Engineer: The target is the protein-export protein SecB: MADQDQNTPQKQIAIQKIYVKDFSFESPHTPEVFSRSDWSPKTNLNLRSSHTTGSDNNHEVILTITIEAKEGDQTFFLVELQQAGLFRIAGYDEDEFKAIVGSYCPNILFPYARESVANIVSKGGFPEFLLQPINFDALYAQGMAQARAKSQEQPAAAGSNGGGNGGSA

The starting binder is: QKTEFEKRAEKRAKELAEEGDLDLELFASFAPKNGKIVLEEVAFYFVDDGELYYLEDKEAVKARKNQ

Predicted complex (target, then binder):
């Protein structure tokens, strides 16, 4: 009893490190892009959250951000950023772990990414670009609710083709 | 029903989910309107156990407003 109490995993989330894993800025049409007096680009943002499990309950969570500002076919700038954090995550079950990497960790990393993006775009000679707030908790909760609803809507006929447990992970 | 933006976003999200390390993906476009930069379109994809889930447009707008 005492040995198992001493060996029972405690729930722990710790930030081991926050770092930029990759970062680039491009402005392929300088200096003529600066001669425009009517500066009104359309901006495309892609944000991706992903994770990789390492040793000793350490996980690398990465917000990958790509920003393209352009008008028509003329690119004003491109930003690619991998904002990373190394997190120790221990003692949680699978559902709790998914919520941690899918919402908690992105929430921690996002302000660092916002600052880096704003900084590099300003250094590129363009007006400051501020990433707007994203409610990762709400988005995760909605995504998980849809995943659970789809799982409950799978009728028995989906399994009747006899390929064991469905075959995929 | 899907816009061209949503079709491109879905195709890219499926490609990334097949690589097996994606947890979520957001695509957004911003355009100038009345002197401000405003959100024009958004698509949000959630990945669970290798399955891709698209959030409805009204849910994505609601999630932003919960800021």
């Amino acid at each position: 009893m005492a040995d198992q109490d001493q060996n029972t995993p405690q729930k722990q989330i710790a930030i081991q490190k926050i770092y930029v894993k990759d970062f680039s800025f491009e402005s392929p049409h300088t200096p003529e892009v600066f001669s425009r007096s009517d500066w009104s680009p359309k901006t495309n943002l892609n944000l991706r959250s992903s994770h990789t499990t390492g040793s000793d309950n350490n996980h690398e969570v990465i917000l990958t951000i790509t920003i393209e500002a352009k008008e028509g076919d003329q690119t004003f700038f491109l930003v690619e950023l991998q904002q990373a954090g190394l997190f120790r995550i221990a003692g949680y079950d699978e559902d709790e772990f998914k919520a941690i990497v899918g919402s908690y960790c992105p929430n921690i990393l996002f302000p660092y990414a916002r600052e880096s993006v704003a900084n590099i775009v300003s250094k590129g000679g363009f007006p400051e670009f501020l990433l707007q707030p994203i409610n990762f908790d709400a988005l995760y909760a909605q995504g998980m609710a849809q995943a659970r609803a789809k799982s409950q809507e799978q009728p028995a006929a989906a399994g009747s083709n006899g390929g064991g447990n469905g075959g995929s992970a | 029903q899907k816009t061209e933006f949503e079709k491109r976003a879905e195709k890219r999200a499926k490609e990334l989910a097949e690589e097996g390390d994606l947890d979520l993906e957001l695509f957004a476009s911003f355009a100038p309107k009345n002197g401000k930069i405003v959100l024009e379109e958004v698509a949000f994809y959630f990945v669970d156990d290798g399955e891709l889930y698209y959030l409805e447009d009204k849910e994505a707008v609601k999630a932003r407003k919960n800021q």

Analyst: All structures and binding outcomes here are computed predictions, not measurements.

Engineer: Does changing the binder's aspartate 21 to lysine and glutamate 25 to serine favour binding?

Analyst: It strongly disfavours predicted binding. In the parent sequence, Glu25 on the first strand hydrogen-bonds to target Asn46 and lies against Arg48, while binder Asp21 grazes target His51. The variant has no reliable pose, but losing two acids near an arginine may be costly.

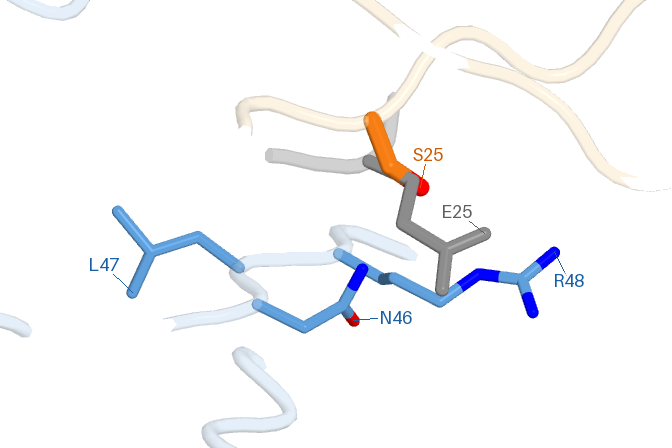
Glutamate 25 to serine near target Asn46 and Arg48, with the old side chain gray, the new orange and target residues blue. In every panel, a dashed line is a polar contact in that particular model; only those that persist from model to model count as bonds in the text.

Engineer: With leucine 16 to tyrosine and phenylalanine 27 to glycine, does the binder hold on as well?

Analyst: No, it is predicted to hold less well. Helical Leu16 normally rests on target Arg48, and Phe27 on target Asn46. The new contacts are uncertain; tyrosine might crowd its site, or glycine might loosen the strand.

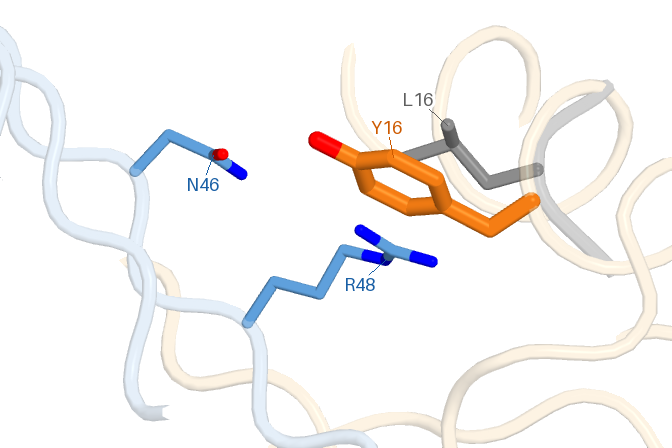
Leucine 16 to tyrosine, overlaid on the parent pose, near target Asn46 and Arg48.

Engineer: Alanine 28 to arginine with alanine 63 to leucine: tighter, looser or the same?

Analyst: Much looser in the prediction, with no dependable placement. Ala28 pairs its backbone with target Leu45 and nestles against it, while helical Ala63 only brushes the target. A long, charged arginine plausibly fits badly beside that leucine.

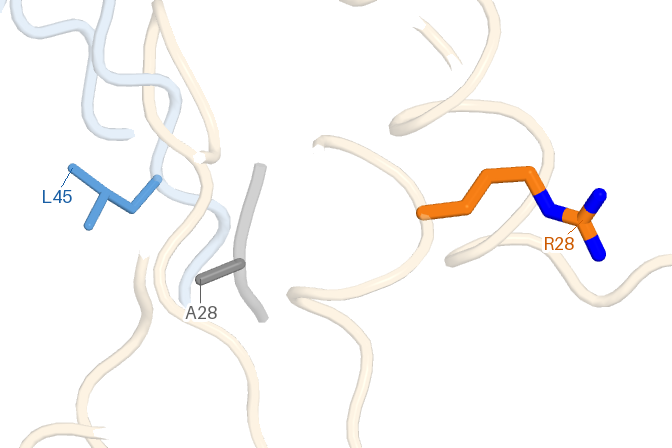
Alanine 28 to arginine, overlaid on the parent pose, beside target Leu45.

Engineer: Is binding favoured by leucine 22 to asparagine and leucine 55 to tyrosine?

Analyst: It is predicted to be disfavoured. Both are loop leucines: Leu22 meets target Arg48, and Leu55 meets target Gln142 and Gln146. Either mutation could disturb that packing, but the variant's position is too uncertain to tell.

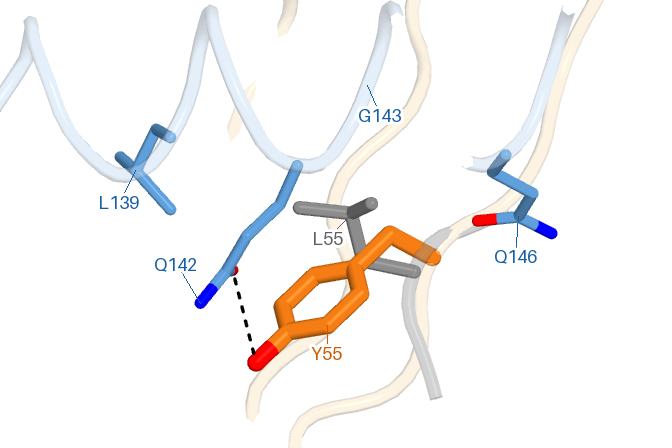
Leucine 55 to tyrosine near target Gln142 and Gln146.

Engineer: Does the hold survive aspartate 23 to asparagine and leucine 55 to valine?

Analyst: Yes, the modelled hold is about equal, so the parent sequence stays. Asn23 keeps the backbone pairing with target Ser49 and a hydrogen bond to His51, suggesting the charge is dispensable. The shorter Val55 loses target Gln146 but retains Gln142.

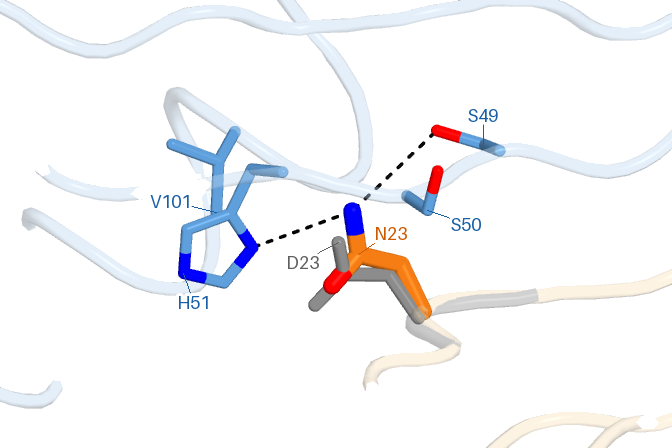
Aspartate 23 to asparagine beside target Ser49, Ser50 and His51.

Engineer: What is the verdict on leucine 24 to asparagine with phenylalanine 27 to tyrosine?

Analyst: Looser, as computed. On the first strand, Leu24 contacts target Ser49 and Phe136, and Phe27 contacts target Asn46. No trustworthy pose emerges, though a polar amide seems a poor partner for the target's phenylalanine.

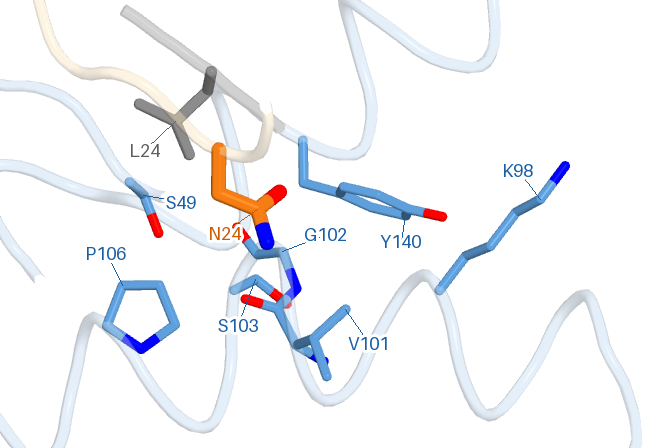
Leucine 24 to asparagine, overlaid on the parent pose, near target Ser49 and Pro106.

Engineer: Do phenylalanine 46 to glutamine and asparagine 66 to glycine favour or disfavour binding?

Analyst: They disfavour modelled binding and leave the pose unresolved. Phe46, on the second strand, lies against Tyr140, Gly143 and Met144 of a target helix. Binder Asn66 has no steady contact, so losing the ring is the likelier cause.

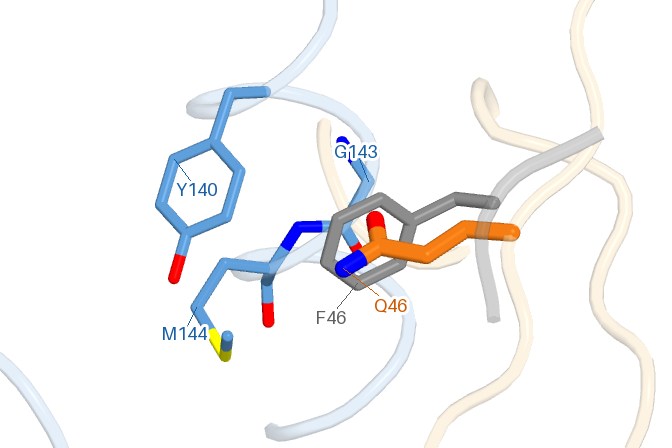
Phenylalanine 46 to glutamine, overlaid on the parent pose, near target Tyr140, Gly143 and Met144.

Engineer: Does a variant with phenylalanine 30 to tyrosine and leucine 55 to valine hold as well?

Analyst: No, its predicted hold is far weaker, with no clear pose. Phe30 pairs with the backbone of target Thr43 and leans on Leu45. Val55 is tolerated alongside Asn23, so suspicion falls on adding a hydroxyl at this nonpolar contact.

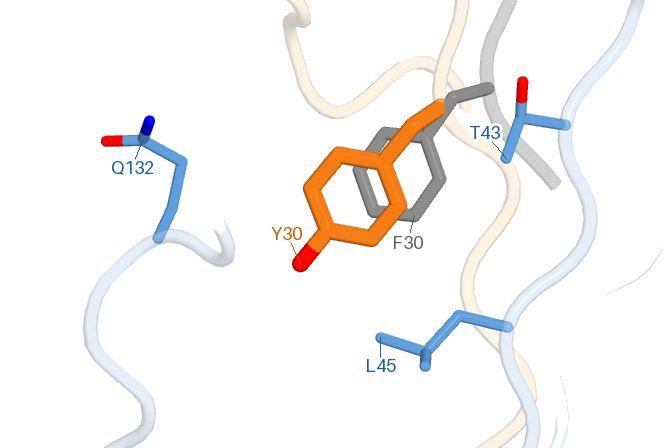
Phenylalanine 30 to tyrosine near target Thr43 and Leu45.

Engineer: Tighter, looser or the same for glutamate 40 to tyrosine and phenylalanine 44 to tyrosine?

Analyst: Looser, by prediction. On the second strand, Glu40 forms a salt bridge with target Lys42, and Phe44 touches target Leu139. The new arrangement is unclear, but the lost charge or the hydroxyl beside leucine could each hurt.

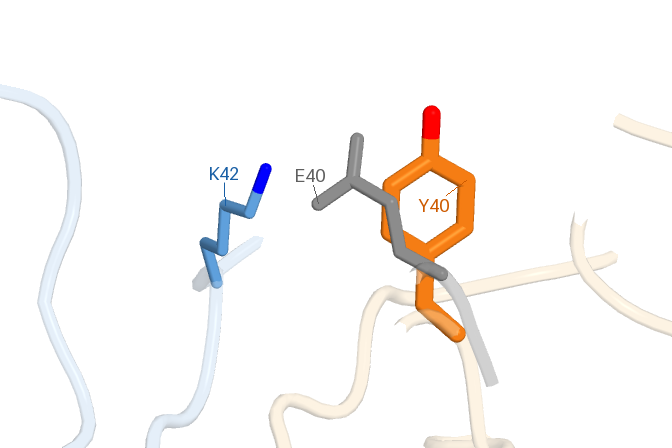
Glutamate 40 to tyrosine beside target Lys42.

Engineer: How do phenylalanine 44 to alanine and glutamate 51 to isoleucine affect binding?

Analyst: They are predicted to disfavour it heavily, and the binder cannot be placed reliably. Alanine probably cannot cover target Leu139 as the ring does. Glu51, on the third strand, only skims target Lys150, though its mutation may contribute.

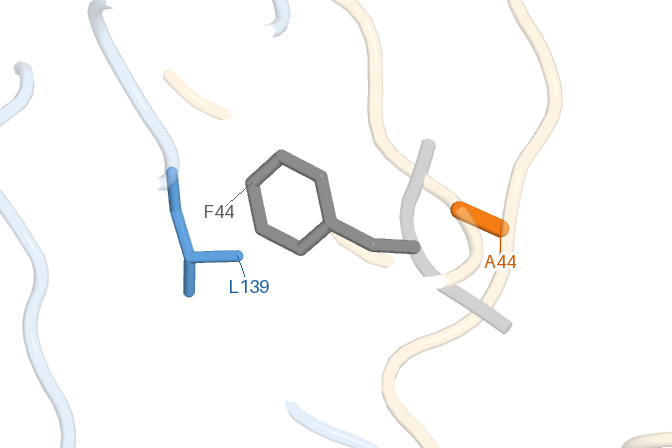
Phenylalanine 44 to alanine beside target Leu139.

Engineer: With leucine 24 to phenylalanine and glutamate 25 to alanine, is the hold maintained?

Analyst: Yes, and it is predicted to be far better, making this the parent sequence. Phe24 keeps leucine's contacts and adds target Leu47 and Pro106, apparently filling a hydrophobic pocket more fully. Ala25 gives up the hydrogen bond to target Asn46, so that acid is not essential here. Neither mutation is tested alone.

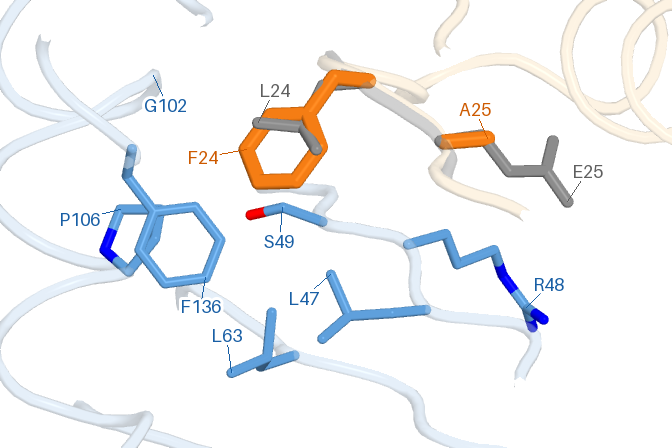
Leucine 24 to phenylalanine and glutamate 25 to alanine among target Leu47, Arg48, Pro106 and Phe136.

Engineer: Your verdict on isoleucine 37 to leucine with arginine 64 to alanine?

Analyst: Tighter, as modelled, and both carry forward. Leu37 reaches target Ser40, where isoleucine has no lasting contact. In the second helix, Arg64 merely grazes the target, whereas Ala64 makes a backbone hydrogen bond with target Asn135 and meets Leu139. The smaller residue may let the helix settle closer.

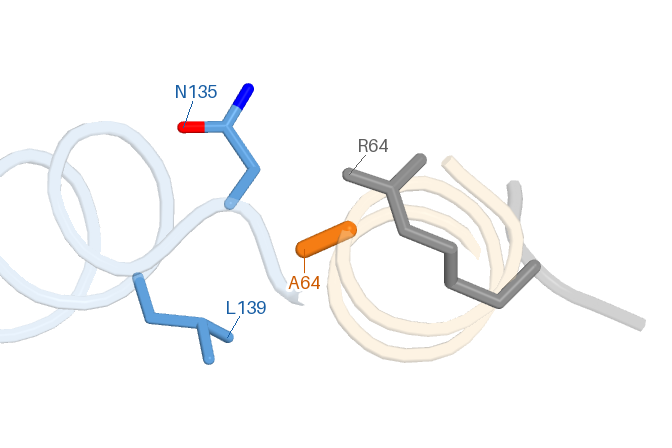
Arginine 64 to alanine near target Asn135 and Leu139, with the old binder overlaid on the new pose.

Engineer: Do leucine 52 to phenylalanine and tyrosine 53 to tryptophan favour or disfavour binding?

Analyst: Neither, in the prediction, so they are not kept. Position 52 on the third strand makes no steady contact either way. Trp53 retains target Ala147 and Lys150 and adds Gly164 and Gly166, in a tail perhaps too flexible to help.

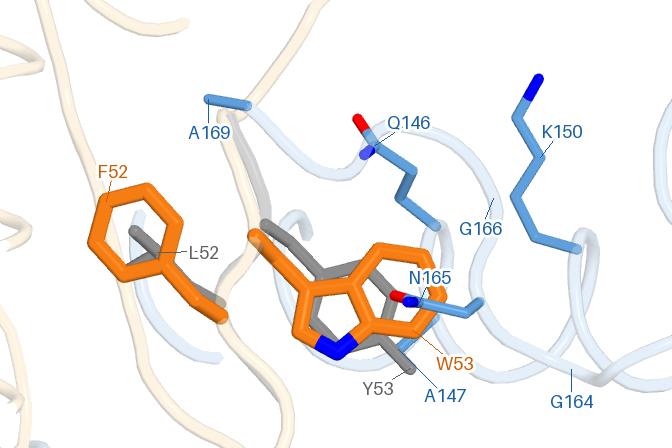
Tyrosine 53 to tryptophan and leucine 52 to phenylalanine, with target Ala147, Lys150, Gly164 and Gly166.

Engineer: Does the binder hold as well with aspartate 21 to asparagine and lysine 65 to valine?

Analyst: Yes, it is expected to hold better, and this becomes the parent sequence. Asn21 keeps a backbone hydrogen bond to target His51 and now also rests against it. Val65 loses the contact with target Ile134, while binder Gln67 gains a hydrogen bond to the backbone of target Pro133. Either region could explain the gain.

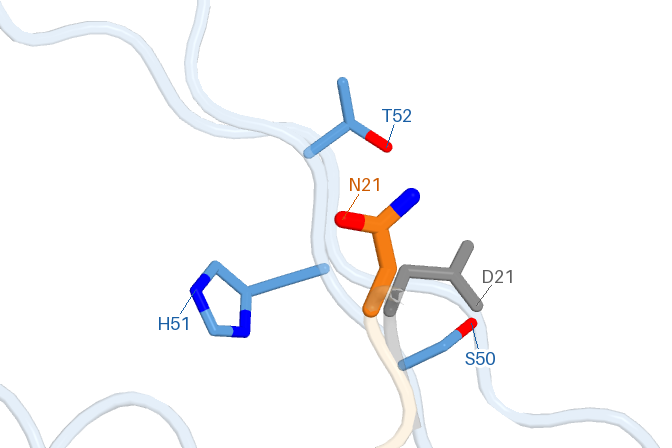
Aspartate 21 to asparagine near target Ser50, His51 and Thr52.

Engineer: Asparagine 21 to aspartate with phenylalanine 46 to asparagine: tighter, looser or the same?

Analyst: Far looser, as computed. Asp21 loses the packing against target His51, and Asn46 scarcely reaches the target helix that phenylalanine covers from Tyr140 to Ala147. Together with the glutamine variant, this suggests amides cannot replace that ring, although both variants carry a second mutation.

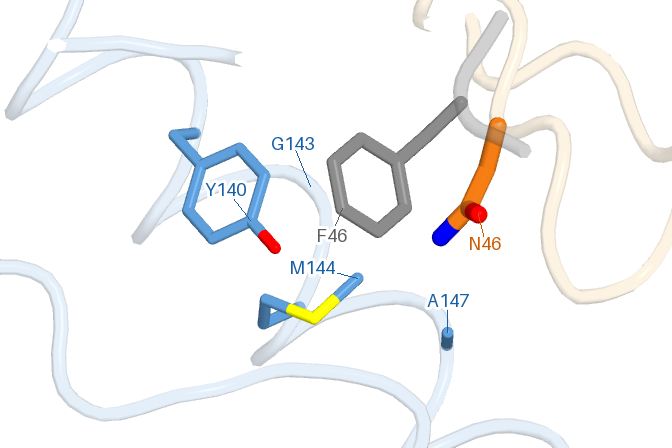
Phenylalanine 46 to asparagine near target Tyr140, Gly143, Met144 and Ala147.

Engineer: Is binding favoured or disfavoured by arginine 12 to methionine and leucine 37 to phenylalanine?

Analyst: Predicted binding is about unchanged, so the parent sequence stays. Met12, in the first helix, removes a positive charge near target Arg48, and Phe37 settles on target Pro41, which leucine only brushes. The contacts do not explain why no gain follows.

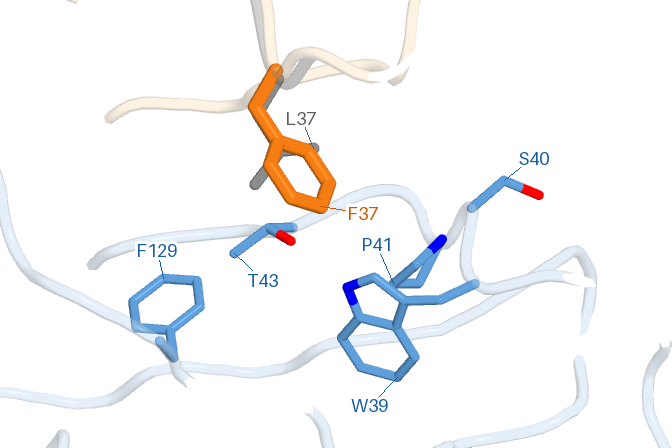
Leucine 37 to phenylalanine near target Ser40, Pro41 and Phe129.

Engineer: Which design is best overall?

Analyst: The one carrying Asn21, Phe24, Ala25, Leu37, Ala64 and Val65, predicted to bind far better than the start: QKTEFEKRAEKRAKELAEEGNLDFALFASFAPKNGKLVLEEVAFYFVDDGELYYLEDKEAVKAAVNQ

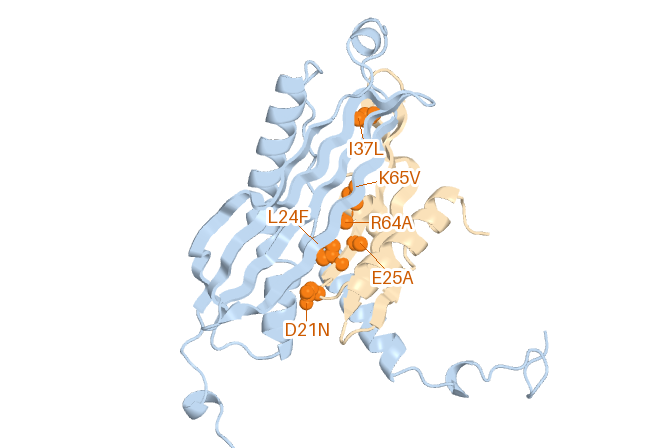
The final complex, with the target pale blue, the binder pale orange and the changed side chains as orange spheres.

Engineer: What does SecB want from a binder?

Analyst: The predictions favour a binder strand whose backbone pairs along target Thr43 to Ser49, with phenylalanine at binder positions 24 and 30 and a small residue at 28. They also favour nonpolar rings at binder positions 44 and 46, covering the target helix from Leu139 to Ala147. Around that core, binder acids at 40, 48 and 49 meet target lysines, and the preferred pairs of mutations put asparagine at 21 and a compact alanine at 64.

Because the mutations come in pairs, individual preferences are inferred. The predictions argue against amides at binder positions 24 and 46, tyrosine at 30, tyrosine or alanine at 44, arginine at 28, and glycine in the pairing strand. Larger side chains at 37 and 53 bring no evident benefit.